# Editing a nanobody against a SPOR domain-containing protein

The starting design was a nanobody (VHH) modelled against a SPOR domain-containing protein from a Flavobacteriaceae bacterium. All structures and binding outcomes here were computed, not measured.

Target: MKFGFSIIFLASLLSFSSLNAQTSDNFQELMDTLKDESSTLIVYSVQVGAFKLQKNPKKGYYDGVENLFSKRYDDRFNRFFSGLFKRIGDAIDYCDELRARGYQDAFVLGLDGGFDRILIEID

Starting nanobody: QVQLVESGGGLVQPGRSLRLSCAASGYTVSGSTNAWYRQAPGKQRELVASIFNDGDTAYADSVKGRFTISRDNGKNTVYLQMNSLKPEDTAVYYCNVGDGRYWGQGTQVTVSS

Numbering runs sequentially along each chain, not by an antibody scheme. Residues belong to the nanobody unless marked as the target's.

In CDR3, D99 formed salt bridges with target R79 and R117 and hydrogen-bonded to target Q47. R101 lay against target F107, close to the like charge of target R99. In CDR2, F52 rested on target D75 and F77, D54 paired with target K52 and R76, and D56 also reached target R76. Framework residues Y37, R45 and W103 met the patch around target L119 and E121.

## 1. Y27N and D99A

Predicted binding was much weaker with Y27N and D99A, so the starting design remained the current lead. Y27 had only grazed target D105, whereas alanine removed the carboxylate that paired with target R79 and R117. That loss seemed the likelier cause, though no reliable pose emerged.

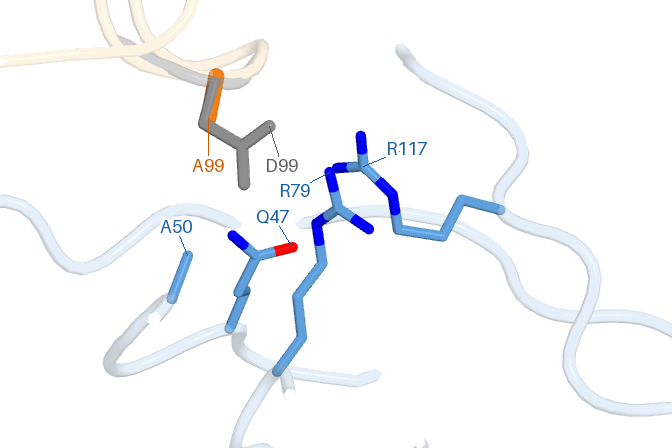
D99A overlaid on the earlier pose near target Q47, R79 and R117, with the old side chain gray, the new one orange and target residues blue. Here and below, any dashes link polar atoms that lie close in one sampled model; the discussion ignores those that don't recur across predictions.

## 2. F52W and G98D

F52W with G98D was expected to hurt greatly and was dropped. The model could not place the nanobody with confidence. Tryptophan may have crowded target D75 and F77, or aspartate may have sat poorly beside the ring of target F107.

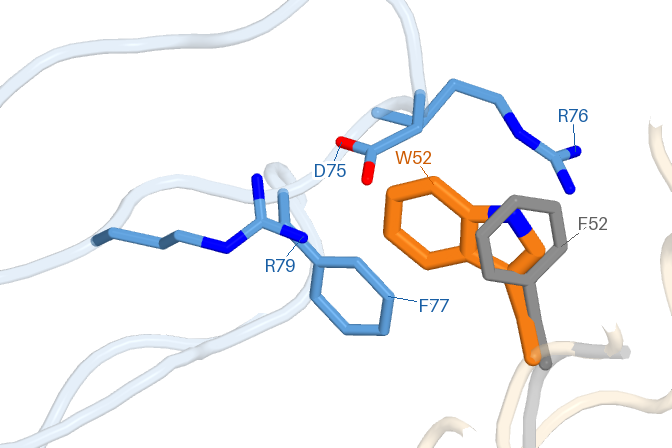
F52W overlaid on the earlier pose beside target D75, R76 and F77.

## 3. F52D and N53S

Predicted affinity rose sharply with F52D and N53S, making this design the current lead. D52 still touched target F77 and gained a salt bridge to target K52, while S53 gave up asparagine's faint contacts. The new charge pair plausibly explained the gain, but neither edit was tested alone.

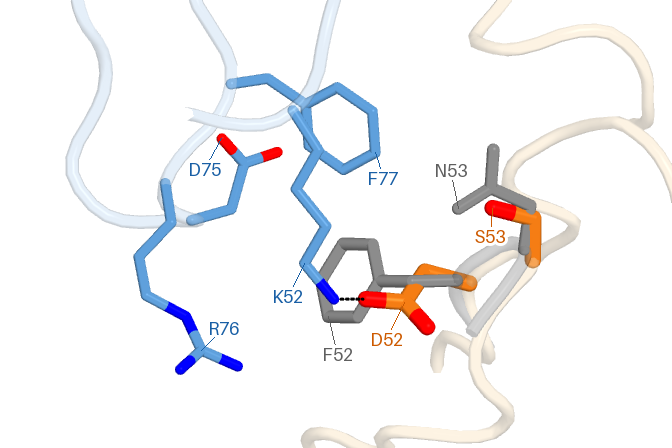
F52D and N53S with target K52, D75, R76 and F77.

## 4. D52L and D99T

D52L and D99T were predicted to destabilize the complex severely and were not kept. No dependable pose remained. Neither neutral side chain could replace the salt bridges to target K52, R79 and R117, a likely reason.

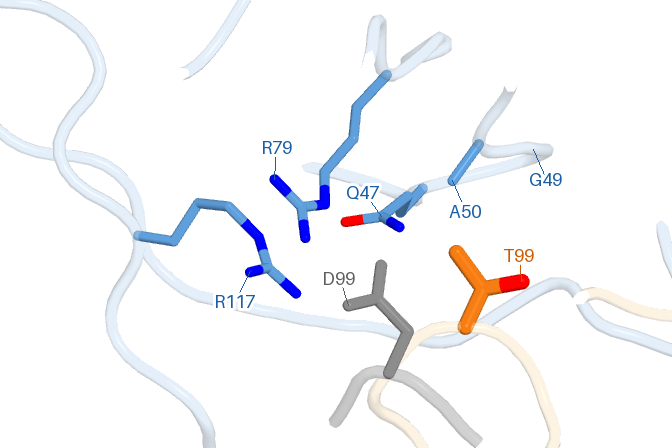
D99T among target Q47, R79 and R117.

## 5. D99L and G100I

By the model, D99L with G100I was far less likely to bind, and the current lead stood. Its placement was uncertain. Leucine offered no charge to target R79 and R117, and isoleucine may have crowded a spot where glycine had just brushed target F107 and L119.

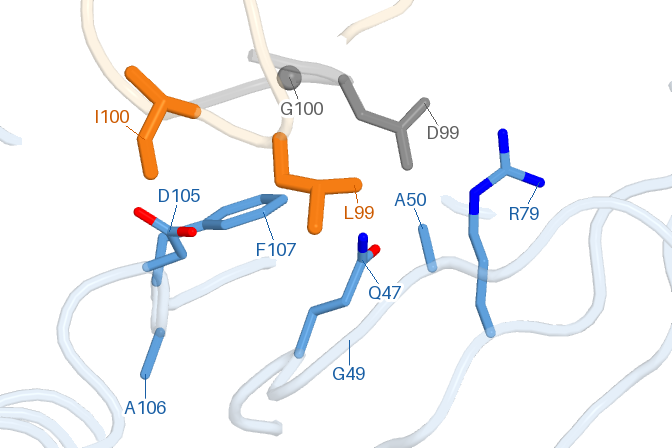
D99L and G100I overlaid on the earlier pose near target Q47, R79 and F107.

## 6. D54Y, D99E and R101K

With D54Y, D99E and R101K, predicted affinity fell steeply, and the design was set aside. Both CDR3 charges survived, yet no clear pose did. Glutamate's extra length may have misplaced the acid, although losing D54's salt bridge to target K52 or R101's contact with target F107 could also have mattered.

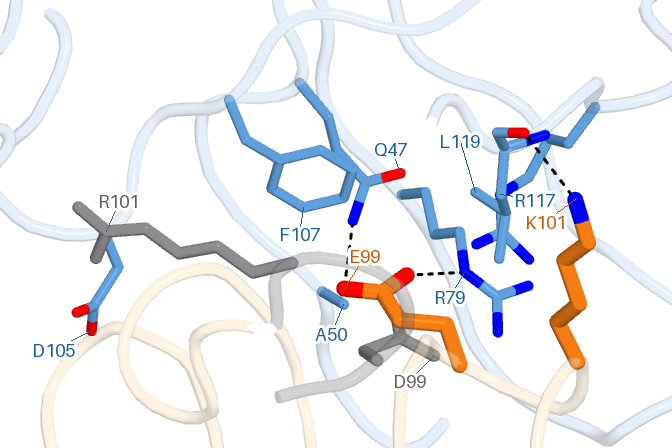
D99E and R101K with target R79, D105, F107 and R117.

## 7. G98R, D99P and R101G

G98R, D99P and R101G gave much weaker predicted binding and were discarded. The binding mode was unresolved. CDR3 had lost its acid and its side chain on target F107, and proline may have distorted the backbone that hydrogen-bonded to target R117.

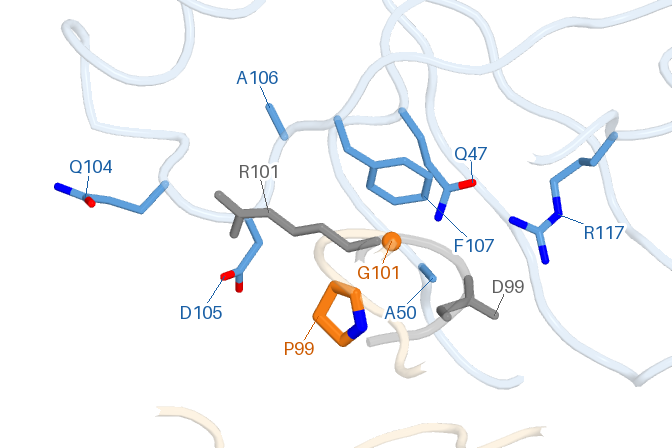
D99P and R101G overlaid on the earlier pose near target Q47, F107 and R117.

## 8. D52G and R101E

Combining D52G with R101E was expected to hurt badly, leaving the current lead in place. Glutamate might have relieved repulsion from target R99, but no trustworthy pose appeared. Any relief was perhaps outweighed by losing D52's salt bridge and R101's contacts with target Q104, D105 and F107.

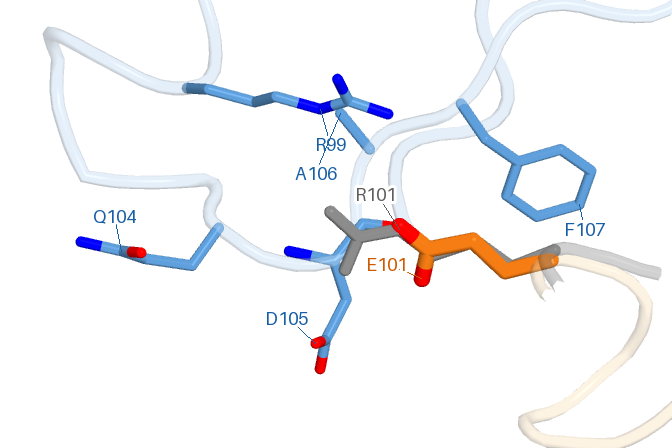
R101E overlaid on the earlier pose beside target R99, Q104 and F107.

## 9. D52G and D99I

D52G and D99I caused a large fall in predicted affinity and were rejected. The model settled on no firm arrangement. As in design 4, removing both acids probably left target K52, R79 and R117 short of partners.

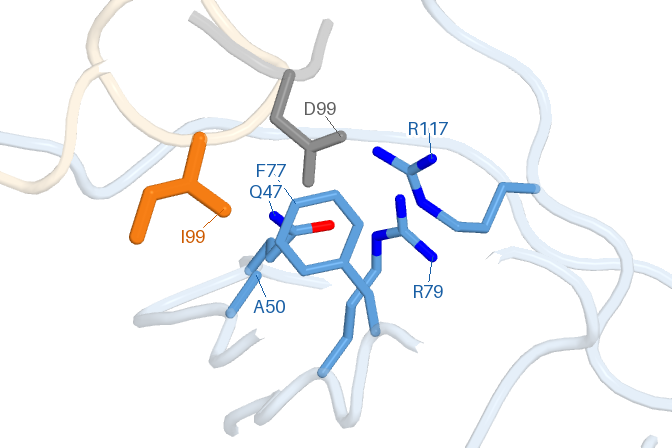
D99I near target Q47, F77, R79 and R117.

## 10. D52N, D56Y and G98A

Predicted binding was weaker with D52N, D56Y and G98A, so none was kept. N52 still lay on target F77 but lost the salt bridge to target K52. Y56 only skimmed target R76, where aspartate had paired with target K52 and R76. A98 barely reached target F107, like glycine, so the lost charges seemed the likelier cause.

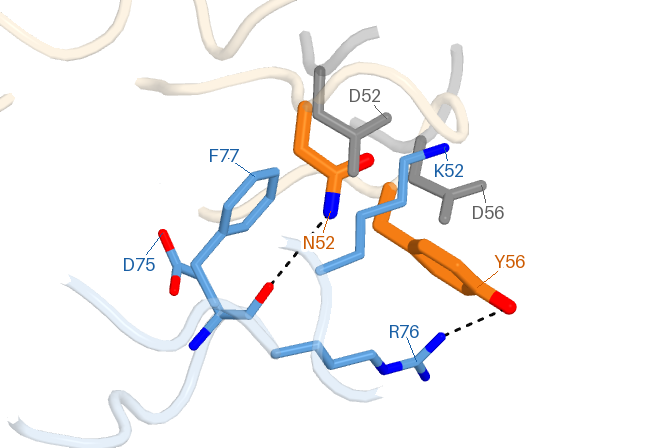
D52N and D56Y with target K52, R76 and F77.

## 11. N34D, D52F and A58D

N34D, D52F and A58D were predicted to destabilize the complex greatly, and the current lead held. No convincing pose was found. D52F removed the salt bridge to target K52, but phenylalanine had been tolerated at the start, and neither N34 nor A58 had touched the target consistently. The contacts left this result unexplained.

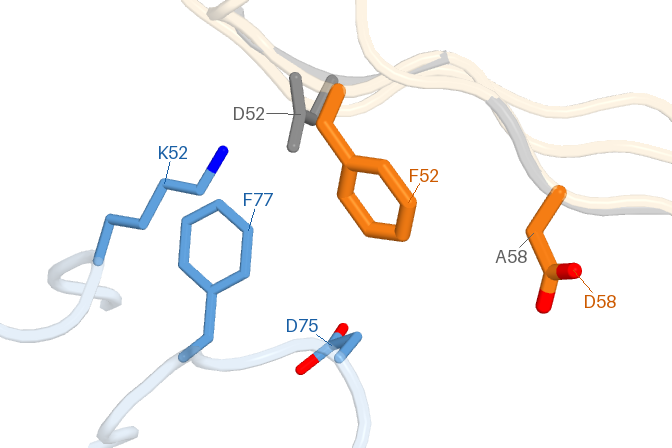
D52F and A58D overlaid on the earlier pose near target K52, D75 and F77.

## 12. D52Q and D99N

The model rated D52Q with D99N far less likely to bind, and both edits were dropped. The pose was indeterminate. Amides can hydrogen-bond but carry no charge, which suggested that polarity alone could not replace this pair of acids.

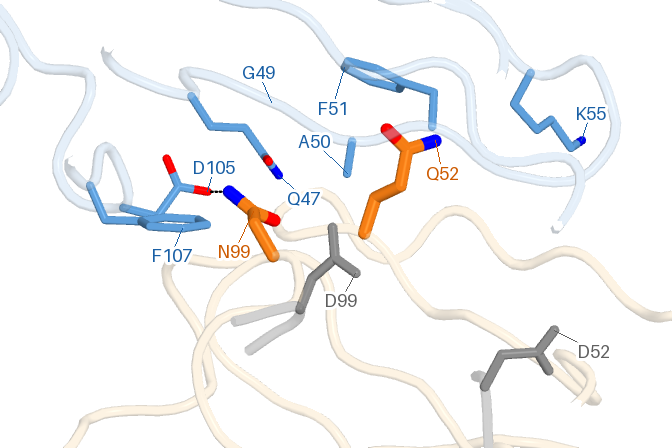
D99N and D52Q with target Q47, A50, F51 and K55.

## 13. T33V, D52F and A58D

Predicted binding was much stronger with T33V, D52F and A58D, and this design became the current lead. Where threonine had grazed target F77, V33 packed against target A50 and F77. F52 traded a salt bridge for packing across target F51, K52 and F77, and D58 gained a salt bridge to target R76.

The pose shifted. Y27 hydrogen-bonded to target D105, L47 and S50 reached target F77, and D54 switched from target K52 to K55. Y37 and R45 lost their contacts with target L119 and E121.

Design 11 shared D52F and A58D, so the difference lay in adding V33, retaining N34, or both.

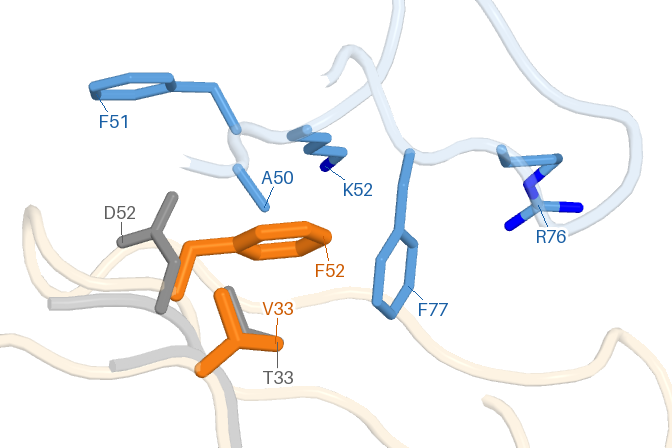
D52F and T33V near target A50, F51, K52 and F77, with the old binder overlaid on the new pose.

## 14. Y27R, S53K and D99T

Predicted affinity dropped sharply with Y27R, S53K and D99T, which were not carried forward. The nanobody had no reliable placement. Losing D99's salt bridges was again a likely cause, perhaps compounded by adding positive charge near a basic surface and replacing Y27 beside target D105.

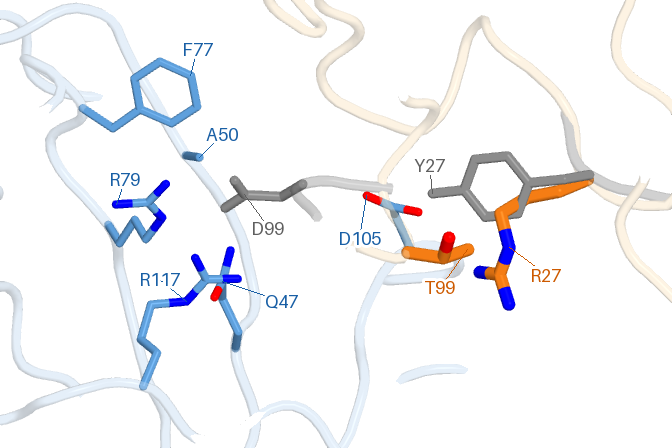
D99T and Y27R overlaid on the earlier pose near target R79, D105 and R117.

## 15. V33T, S50L and Y59R

V33T, S50L and Y59R were expected to hurt, so the current lead stayed. T33 kept contact with target F77 but lost target A50, which S53 now engaged. L50 still met target F77, although L47 and D99 no longer did, and R59 preserved the backbone hydrogen bond to target R76. Poorer nonpolar packing was a plausible explanation.

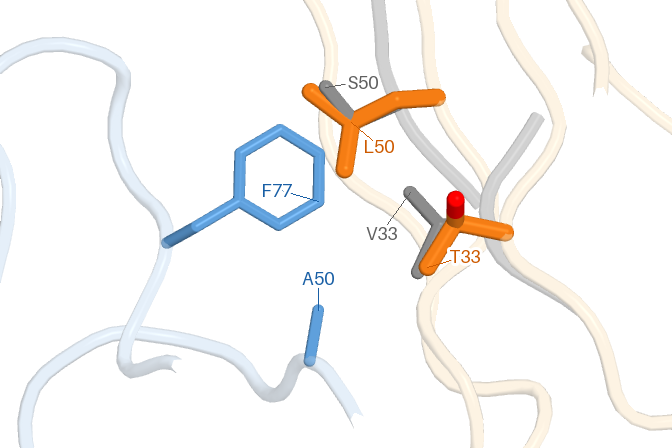
V33T and S50L beside target A50 and F77.

## 16. G98S and R101T

G98S and R101T made predicted binding far weaker and were discarded. S98 remained marginal, while T101 touched target E121 instead of F107. Y27, L47 and S50 also lost contacts, though S53 gained some. Arginine's packing may have been worth more than the cost of sitting near target R99.

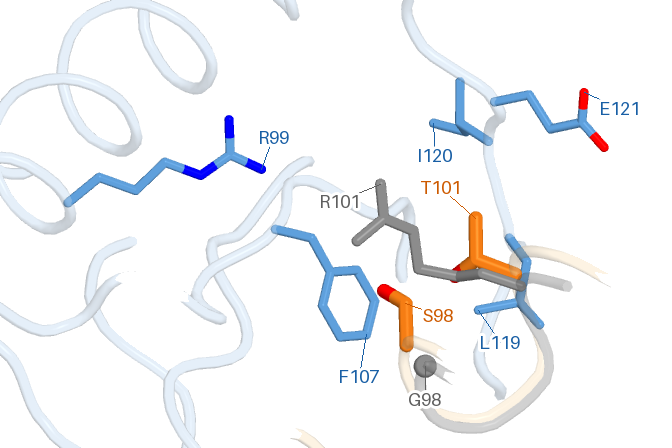
R101T and G98S with target R99, F107 and E121.

## 17. S50H, F52S and D54F

S50H, F52S and D54F were predicted to destabilize the complex strongly, and the current lead was retained. H50 and S52 both touched target F77, but serine lacked the ring's reach to target F51 and K52. F54 met target F51 at the cost of the salt bridge to target K55, apparently too little compensation.

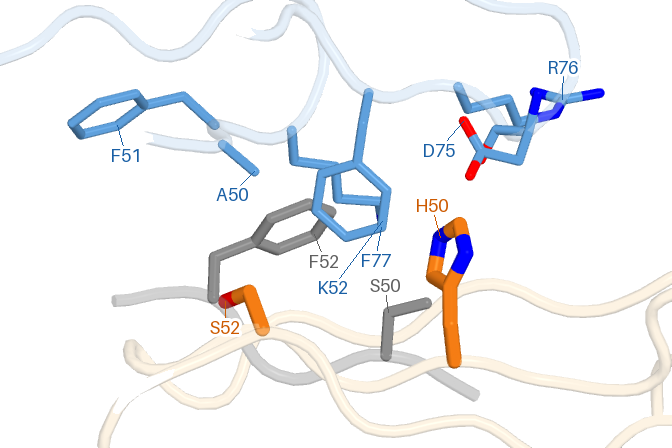
F52S and S50H near target F51, K52 and F77.

## 18. F52I and D54T

By the model, F52I with D54T was much less likely to bind, and neither edit was adopted. I52 still lay against target F51 and F77 but lost target K52. T54 lost the salt bridge to target K55. A new pairing of D58 with target K52 seemingly could not offset these losses.

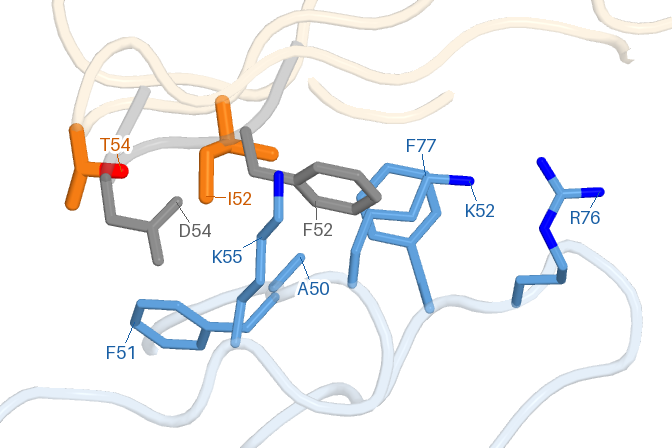
F52I and D54T with target F51, K52, K55 and F77.

## The final design

Design 13 was the best overall, with far stronger predicted binding than the start and a confidently modelled interface. It carried T33V, N53S and A58D, and position 52 had returned to phenylalanine.

Final nanobody: QVQLVESGGGLVQPGRSLRLSCAASGYTVSGSVNAWYRQAPGKQRELVASIFSDGDTDYADSVKGRFTISRDNGKNTVYLQMNSLKPEDTAVYYCNVGDGRYWGQGTQVTVSS

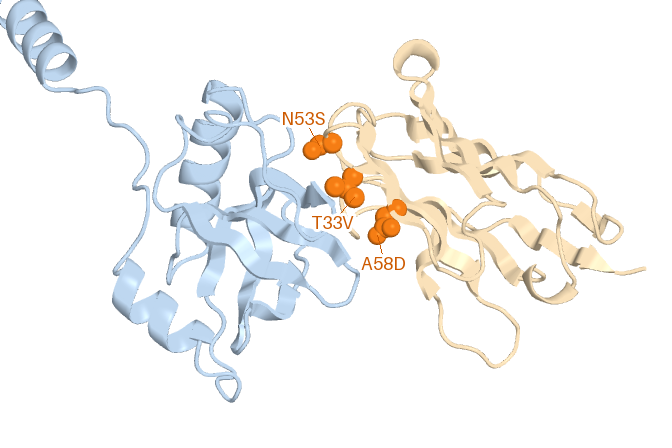
The final complex, with the target pale blue, the binder pale orange and side chains that differ from the start as orange spheres.

## What this target wants

The predictions favored aspartate at 99, facing target Q47, R79 and R117. Every design replacing it, even with glutamate, had much weaker predicted binding, though each carried other edits. They also favored keeping R101 against target F107 despite the nearby like charge.

Around target A50, F51 and F77, the preferred arrangement was nonpolar packing from V33 and F52, bordered by aspartates at 54, 56 and 58 that paired with target K55 and R76. Position 52 depended on context: aspartate suited the earlier pose, and phenylalanine suited the pose with V33 and D58.

The predictions argued against neutralizing these acids, shrinking F52 in the final pose and, more tentatively, putting an acid at 34. Because edits always came in groups, the evidence supported this combination more firmly than any single residue.